Antibody Fv substitutions against archaeal sulfurtransferase complex subunit TusB

Target sequence: MKLGIFVSDFRYDVKTLDKVKADEIGIFLVQDGVYNAVLKENGKSSDILEKGKVFALGDDIKFRGFKEDQVDERAEVVSYEDIVDLMMNNYEKLIWL

Starting heavy and light chains, each numbered sequentially: VH: QVQLKQSDAELVKPGASVKISCKASGYGYQNKPIHWVKQKPEQGLDWIGYIILDSGITKYNEKFKDKVTLTADKSSSTASMHLNSLTSEDSAVYFCKRLQFHVEYWGQGTTLTVSS VL: DILMTQSHKFMSTSVGDRVSITCKASQDIYNELAWYQQKPGRSPKVLIYSATKRQTGVPDRFTGSGSGTDFTLTISNVQSEDLTDYFCQQSQDYPLTFGVGTKLELK

The two are predicted to dock like this:
């Protein structure tokens, strides 16, 4: 089962995702969720970057004043259309955090 | 699948300039860095810098900023590294690489030989 | 610049043995550490990323451990094809920096 997870907030502790049983986890960073791909806290990147395939909405990054080179390399910067396509064709279940 | 194909080996004279290219195929998103790495025989690896294909944004290792210029051609999905004022210290194998999620893709390497 | 130190340039082992290669960072790099294998004339190949996570397709005899400044790549049940070069790389801060490598050779 391929699980898609929407993250719209800046979160520091996602250890509960370690308990999720899925063949693939896709993580969609939208709205303030994109901060997980551009900010570090005390020099440390967000743990969410290690919890699955991370897709960060480019429009939300740009709206918040960040440039492409500020995005953590582990995240793929995607369009809204890419997110819709991934939701419809790649992930069988969707949840919101 | 991402594939990175680099230009052929070069033999050049001191003082010349050279361009080494790296063409990406299967590249889904052009908003990610393509990194360049230098490897001399019997020595470690040096990170040279990166370029982002779609924006042309670059970052350089300070030790290479006067030696190397990185350029991008978005339409051909090609990053190029320009080396100037060549000396024997520039003789090395040069790699391009990029990350997609957690998977690294490396070019095959381009051997540069600077010979008097 | 973050200095990456591999204390042993050469290590001798036998097929079937267990060997551990170390890498030390000059400052805290958290889990931002990768281990590479490189065979002569070839491009480097990632074995371990984020200090402990095995890359897809890498045999489970390769194990990464450590965090912060001290990191270890362990090869259990060494195979003949494992007798080659290994180096670490940090991605915590620019410039990206590499260890000078450890060559694993037949005893």
């Amino acid at each position: 089962m391929k699980l898609g997870i929407f993250v719209s907030d800046f979160r520091y502790d996602v250890k509960t995702l370690d308990k999720v049983k899925a063949d693939e986890i896709g993580i969609f960073l939208v709205q303030d969720g994109v901060y997980n791909a551009v900010l570090k806290e005390n020099g440390k990147s967000s743990d969410i970057l290690e919890k699955g395939k991370v897709f960060a909405l480019g429009d939300d990054i740009k709206f918040r004043g960040f440039k492409e080179d500020q995005v953590d390399e582990r995240a793929e910067v995607v369009s809204y259309e890419d997110i819709v396509d991934l939701m419809m064709n790649n992930y069988e279940k969707l949840i919101w955090l | 699948q991402v594939q990175l194909k680099q230009s052929d080996a070069e033999l050049v004279k001191p003082g010349a300039s050279v361009k080494i290219s790296c063409k990406a195929s299967g590249y889904g998103y052009q908003n990610k860095p393509i990194h360049w790495v230098k490897q001399k025989p019997e020595q470690g690896l040096d990170w040279i810098g990166y370029i982002i294909l779609d924006s042309g944004i670059t970052k350089y290792n300070e030790k290479f900023k006067d030696k190397v210029t990185l350029t991008a051609d978005k339409s051909s999905s090609t990053a190029s590294m320009h080396l100037n004022s060549l000396t024997s210290e520039d003789s090395a194998v040069y790699f391009c690489k990029r990350l997609q999620f957690h998977v690294e893709y490396w070019g095959q390497g381009t051997t540069l030989t600077v010979s008097s | 610049d973050i200095l990456m130190t591999q204390s042993h340039k050469f290590m001798s082992t036998s097929v079937g043995d267990r060997v551990s290669i170390t890498c030390k960072a000059s400052q805290d790099i958290y889990n931002e550490l990768a281990w590479y294998q490189q065979k002569p004339g070839r491009s480097p190949k990632v074995l371990i990323y984020s200090a402990t996570k095995r890359q897809t397709g890498v045999p489970d005899r390769f194990t990464g451990s450590g965090s912060g400044t001290d990191f270890t790549l362990t090869i259990s049940n060494v195979q003949s094809e494992d007798l080659t070069d290994y180096f670490c790389q940090q991605s915590q801060d620019y410039p990206l920096t590499f260890g000078v490598g450890t060559k694993l050779e037949l005893k």

All structures and binding effects here are computational predictions, with no experimental measurement behind them.

1. What does heavy E104T + light Y30G, in CDR-H3 and CDR-L1, do to the starting design? Result: A large predicted loss. Heavy E104 has no steady target contact, whereas light Y30 hydrogen-bonds to the backbone of target N42 and lies against G43 and K44. The candidate cannot be placed reliably on the target. Removing the ring is a plausible cause, but the two substitutions are not separated.

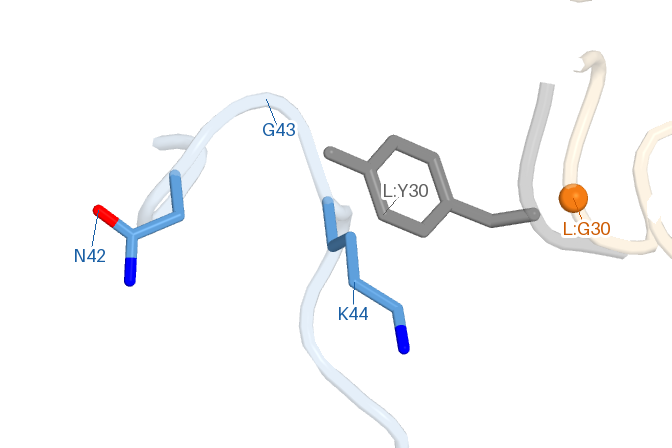
Light Y30G beside target N42, G43 and K44, with the old side chain gray, the new one orange and target residues blue. The close-ups each come from a single predicted structure, whose polar contacts are dashed; a bond that most other predictions lack is treated as absent in the text.

2. How does heavy Q100R in CDR-H3 fare? Result: The modelled interface improves. Both glutamine and arginine only graze target E76, and heavy Y29 loses its packing against that residue. A positive charge near the glutamate may help, though the contacts do not explain the gain. This candidate becomes the running best.

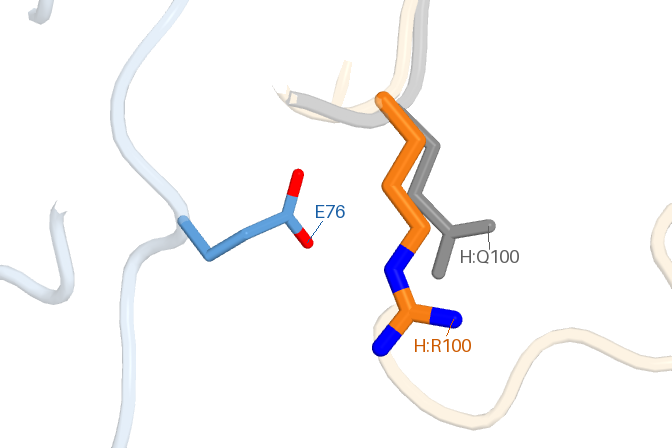
Heavy Q100R with target E76.

3. What happens with heavy Y50W in CDR-H2? Result: The candidate is predicted to bind much more weakly. In the running best, the tyrosine rests against target D69 and hydrogen-bonds to it. With tryptophan, no dependable binding arrangement emerges, perhaps because the larger ring lacks the hydroxyl that suits this aspartate.

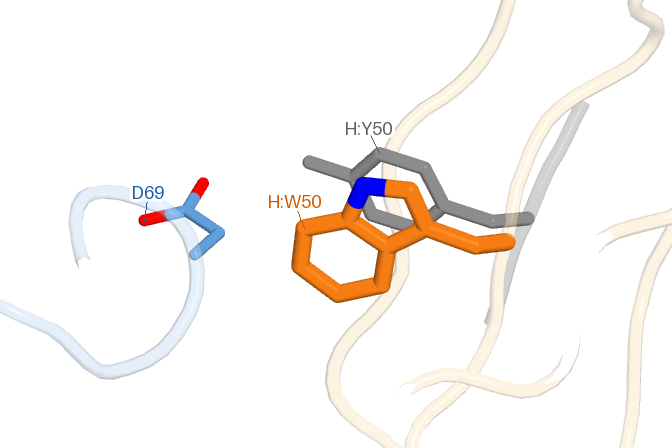
Heavy Y50W with target D69.

4. What is the effect of heavy Y27K in CDR-H1? Result: The modelled interface deteriorates sharply. The tyrosine makes no steady contact with the target, so lost contacts cannot explain why the complex becomes uncertain. The ring may instead support the shape of its own loop.

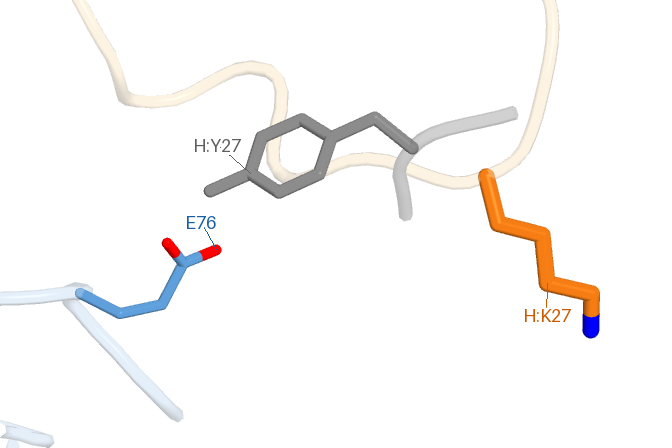
Heavy Y27K with target E76.

5. How does light Y30Q + K53E, in CDR-L1 and CDR-L2, compare with the running best? Result: It is expected to reduce affinity greatly. Light Y30 holds the target loop from N42 to K44, and light K53 forms a salt bridge with target E50. The candidate removes the ring and reverses that charge, and its position on the target is unresolved. Either substitution could be responsible.

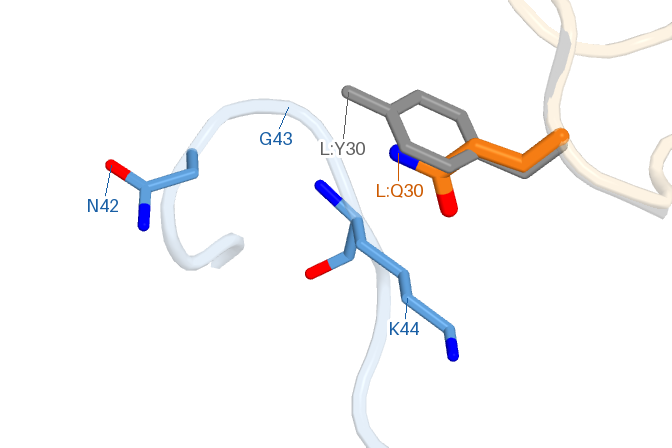
Light Y30Q, laid onto the earlier design's pose, with target N42, G43 and K44.

6. What follows from light Y94V in CDR-L3? Result: The predicted loss is large. The tyrosine only brushes target E73, yet the valine candidate has no trustworthy placement. So faint a contact hardly accounts for this, and the ring may help brace neighbouring binder loops.

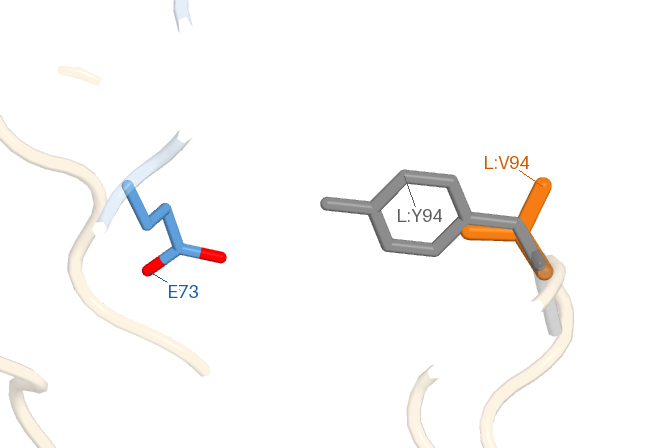
Light Y94V, laid onto the earlier design's pose, with target E73.

7. What does heavy D54K in CDR-H2 do? Result: The candidate is predicted to bind more weakly. The aspartate sits close to the like-charged target E68, but lysine makes only glancing contact there and forms no salt bridge. Heavy Y50 also loses its hydrogen bond and packing with target D69, which may outweigh any relief of repulsion.

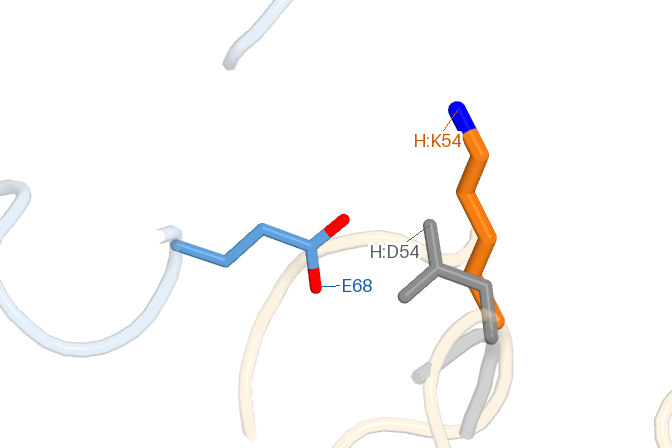
Heavy D54K with target E68.

8. How does heavy N31Y + F101V, in CDR-H1 and CDR-H3, turn out? Result: The modelled interface deteriorates severely. Heavy N31 hydrogen-bonds to the backbone of target V77, while heavy F101 spreads over the strand residues K53, V54, F55 and E76. Valine is probably too small to cover that surface, but both positions change, and the resulting complex is too uncertain to assign contacts.

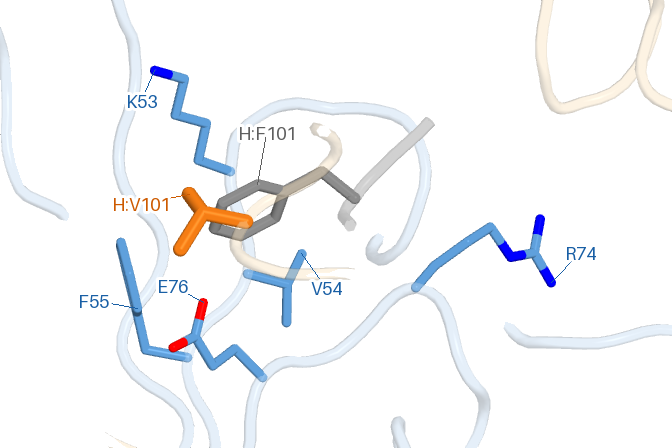
Heavy F101V with target K53, V54, F55, R74 and E76.

9. What comes of heavy K32Y + Y50V, in CDR-H1 and CDR-H2? Result: The candidate is expected to reduce affinity substantially. Heavy K32 packs against target E73, hydrogen-bonds to its backbone and forms a salt bridge with E76, while heavy Y50 binds target D69. The substitutions remove a charge and a hydroxyl from this acidic face, and no clear binding mode remains. Their shares of the loss are unknown.

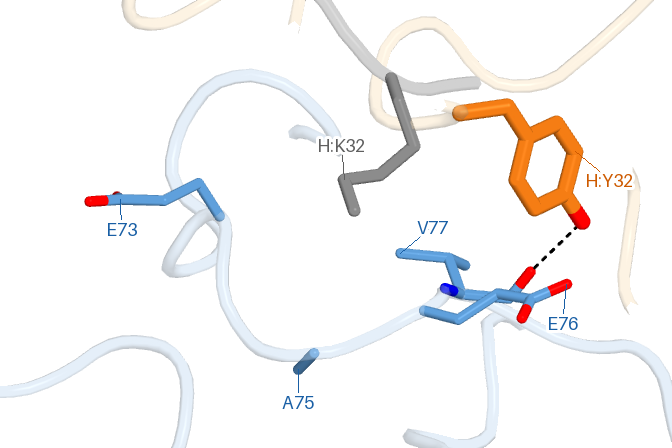
Heavy K32Y with target E73, A75, E76 and V77.

10. How does heavy K32D fare on its own? Result: A large predicted loss. A short, negative side chain replaces the lysine that reaches target E73 and E76, and the model finds no convincing complex. Aspartate cannot keep the salt bridge and may be repelled by both glutamates.

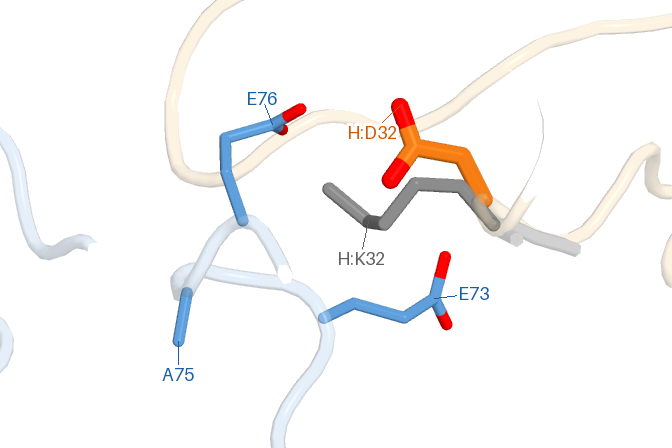
Heavy K32D, laid onto the earlier design's pose, with target E73, A75 and E76.

11. What about heavy K32P? Result: This candidate is predicted to bind far more weakly, again without a reliable placement. Proline cannot reproduce the lysine's side-chain bonds to target E73 and E76, and it constrains the loop. All three replacements so far lack a positive charge, suggesting that charge matters here in this design.

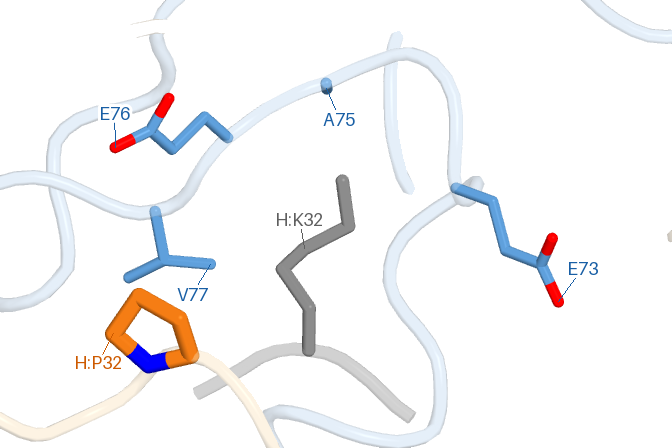
Heavy K32P with target E73, A75, E76 and V77.

12. What does light Y30R in CDR-L1 bring? Result: The modelled interface deteriorates greatly. Arginine replaces the ring that bonds to the backbone of target N42 and rests on G43 and K44, leaving the binding orientation in doubt. This single substitution, consistent with the earlier glycine and glutamine candidates, suggests that the target loop prefers tyrosine's flat surface and hydroxyl.

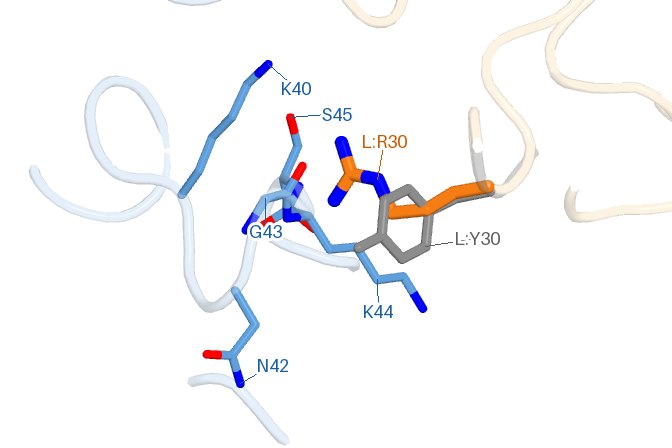
Light Y30R, laid onto the earlier design's pose, with target K40, N42, G43, K44 and S45.

13. What does heavy N31Y do alone? Result: It is expected to reduce affinity. Asparagine's hydrogen bond to the backbone of target V77 gives way to faint contact with E68 and V77. Heavy D54 gains packing against target E68, but light Y30 loses its packing on G43 and K44. The bulky ring may shift the binder. The predicted loss is milder than in candidate 8, suggesting that heavy F101V added to the damage there.

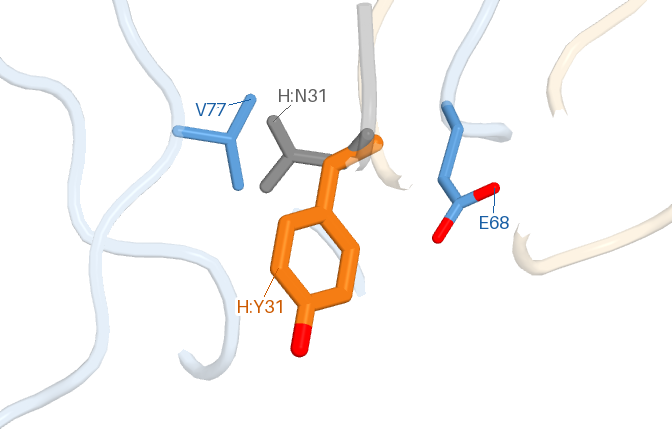
Heavy N31Y with target E68 and V77.

14. How does heavy S55G in CDR-H2 perform? Result: A predicted loss. Serine hydrogen-bonds to target E68, whereas glycine has no steady target contact. Heavy Y29 regains packing against target E76, but this apparently does not make up for the missing hydroxyl.

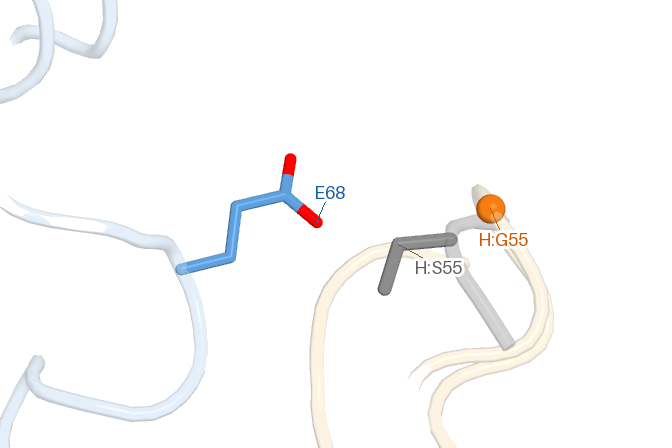
Heavy S55G with target E68.

15. What is the outcome of heavy P33R in CDR-H1? Result: The candidate is predicted to bind more tightly. Arginine keeps proline's packing on target E73 and adds hydrogen bonds to the backbone of D69 and V71, probably because its long side chain can offer several donors to carbonyl oxygens. Neighbouring contacts rearrange: heavy Y29 packs on target E76, and heavy Q30 packs on V77 and forms a backbone-to-backbone hydrogen bond with it. Heavy N31 loses its bond to target V77, and heavy K32 lets go of E73. P33R joins Q100R in the running best.

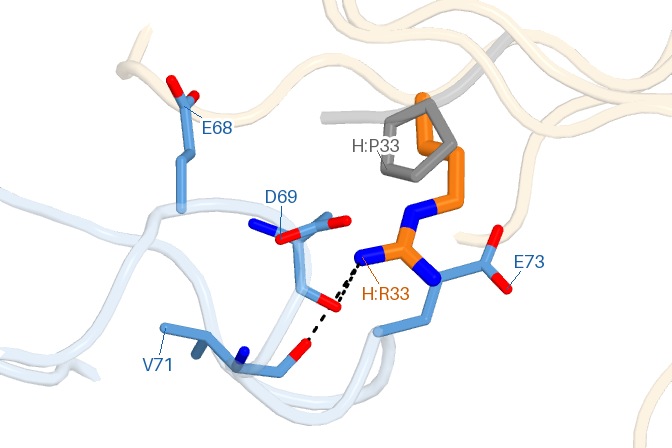
Heavy P33R with target E68, D69, V71 and E73.

16. What does heavy K32R + V103T, in CDR-H1 and CDR-H3, change? Result: A predicted gain. In this background, neither position contacts the target steadily before or after substitution, so the contacts give no explanation and neither change can take the credit. Arginine does preserve the positive charge that the earlier replacements of heavy K32 removed. Both substitutions are carried forward.

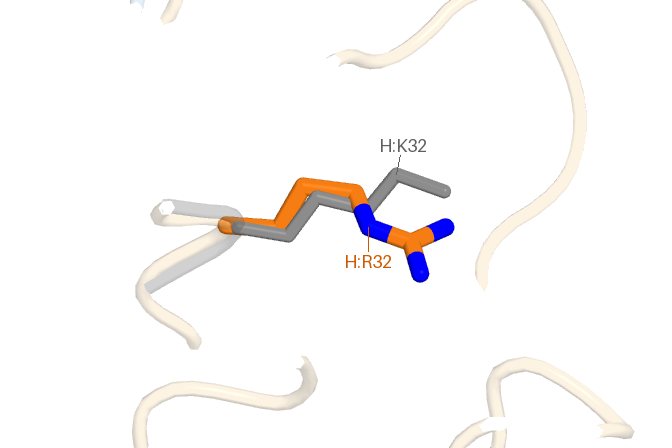
Heavy K32R, with no target residue close enough to be drawn.

17. How does heavy R100Q + light N31V, in CDR-H3 and CDR-L1, compare? Result: The pair is expected to enhance affinity. Heavy R100 by now forms a salt bridge with target E76, which the restored glutamine only skims. Light position 31 has no steady target contact with either side chain. Meanwhile, heavy Y50 recovers its hydrogen bond and packing with target D69, which may offset the lost bridge, though neither substitution is tested alone. Both enter the running best, undoing Q100R.

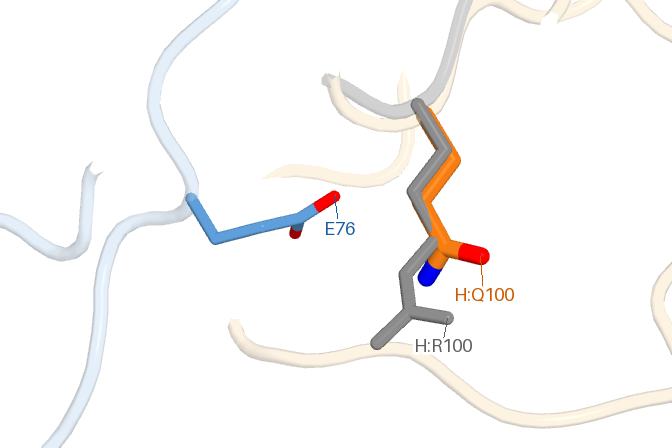
Heavy R100Q with target E76.

18. What happens with heavy Y29D + light S50N, in CDR-H1 and CDR-L2? Result: The modelled interface deteriorates. Heavy Y29 covers target F55, E76, V78 and D82. Aspartate hydrogen-bonds to the backbone of target V77, but of that packing it keeps only E76, beside a like charge. Light N50 rests against target E50 without serine's hydrogen bond. Heavy Q100 gains a hydrogen bond to target E76, while heavy R98 loses its salt bridge there and heavy Y50 its hydrogen bond to D69. Either substitution may contribute, and neither is kept.

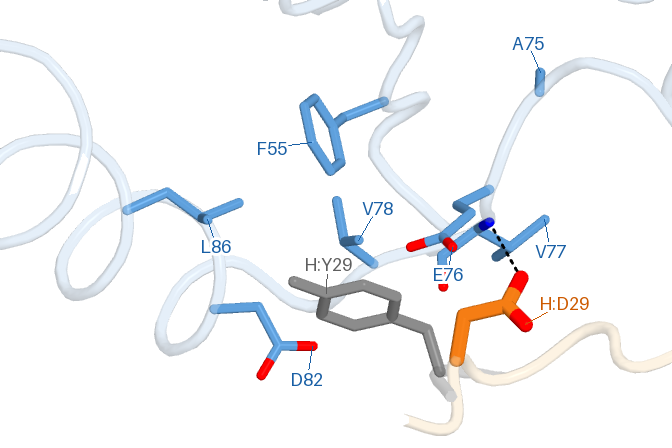
Heavy Y29D with target F55, A75, E76, V77, V78, D82 and L86.

The overall best is candidate 17, which carries heavy K32R + P33R + V103T and light N31V. It has a confidently modelled interface and a large predicted gain over the start.

Final sequences: VH: QVQLKQSDAELVKPGASVKISCKASGYGYQNRRIHWVKQKPEQGLDWIGYIILDSGITKYNEKFKDKVTLTADKSSSTASMHLNSLTSEDSAVYFCKRLQFHTEYWGQGTTLTVSS VL: DILMTQSHKFMSTSVGDRVSITCKASQDIYVELAWYQQKPGRSPKVLIYSATKRQTGVPDRFTGSGSGTDFTLTISNVQSEDLTDYFCQQSQDYPLTFGVGTKLELK

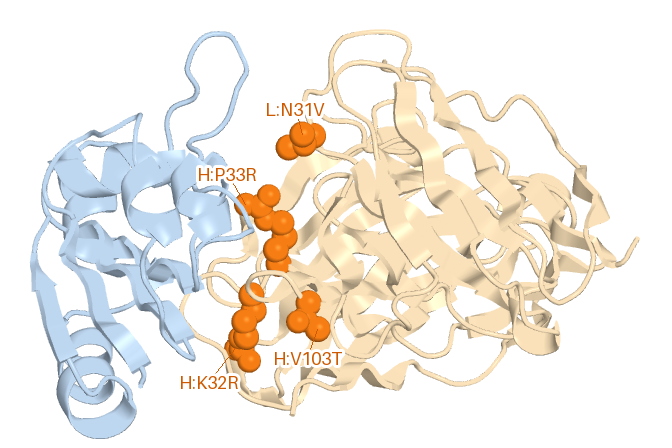
The whole final complex, with the target pale blue, the binder pale orange and side chains that differ from the start as orange spheres.

What does this target want from a binder? The predictions favor hydrogen-bond donors along its acidic stretch: heavy S55 at target E68, heavy Y50 at D69, heavy H35 at E73 and heavy R33 at the backbone of D69 and V71. The small, polar heavy N31 reaches the backbone of target A75 and V77 in the best design, where heavy Q30 also pairs with V77. Opposite charges meet where heavy R98 faces target E76, light K53 faces E50 and light E32 faces R74, although these pairs are not tested individually.

The predictions also favor aromatic rings at light 30, against the target loop from N42 to K44, and probably at heavy 29 and 101, over the strands around target F55 and E76. Heavy 32 fares best with a positive side chain, and the tyrosines at heavy 27 and light 94 are worth keeping despite little direct contact. Changes to avoid include acidic residues near target E76, bulky rings at heavy 31, and loss of the hydroxyls at heavy 50 and 55. Positive charge alone is no guarantee of a predicted gain on this acidic surface, as heavy D54K shows.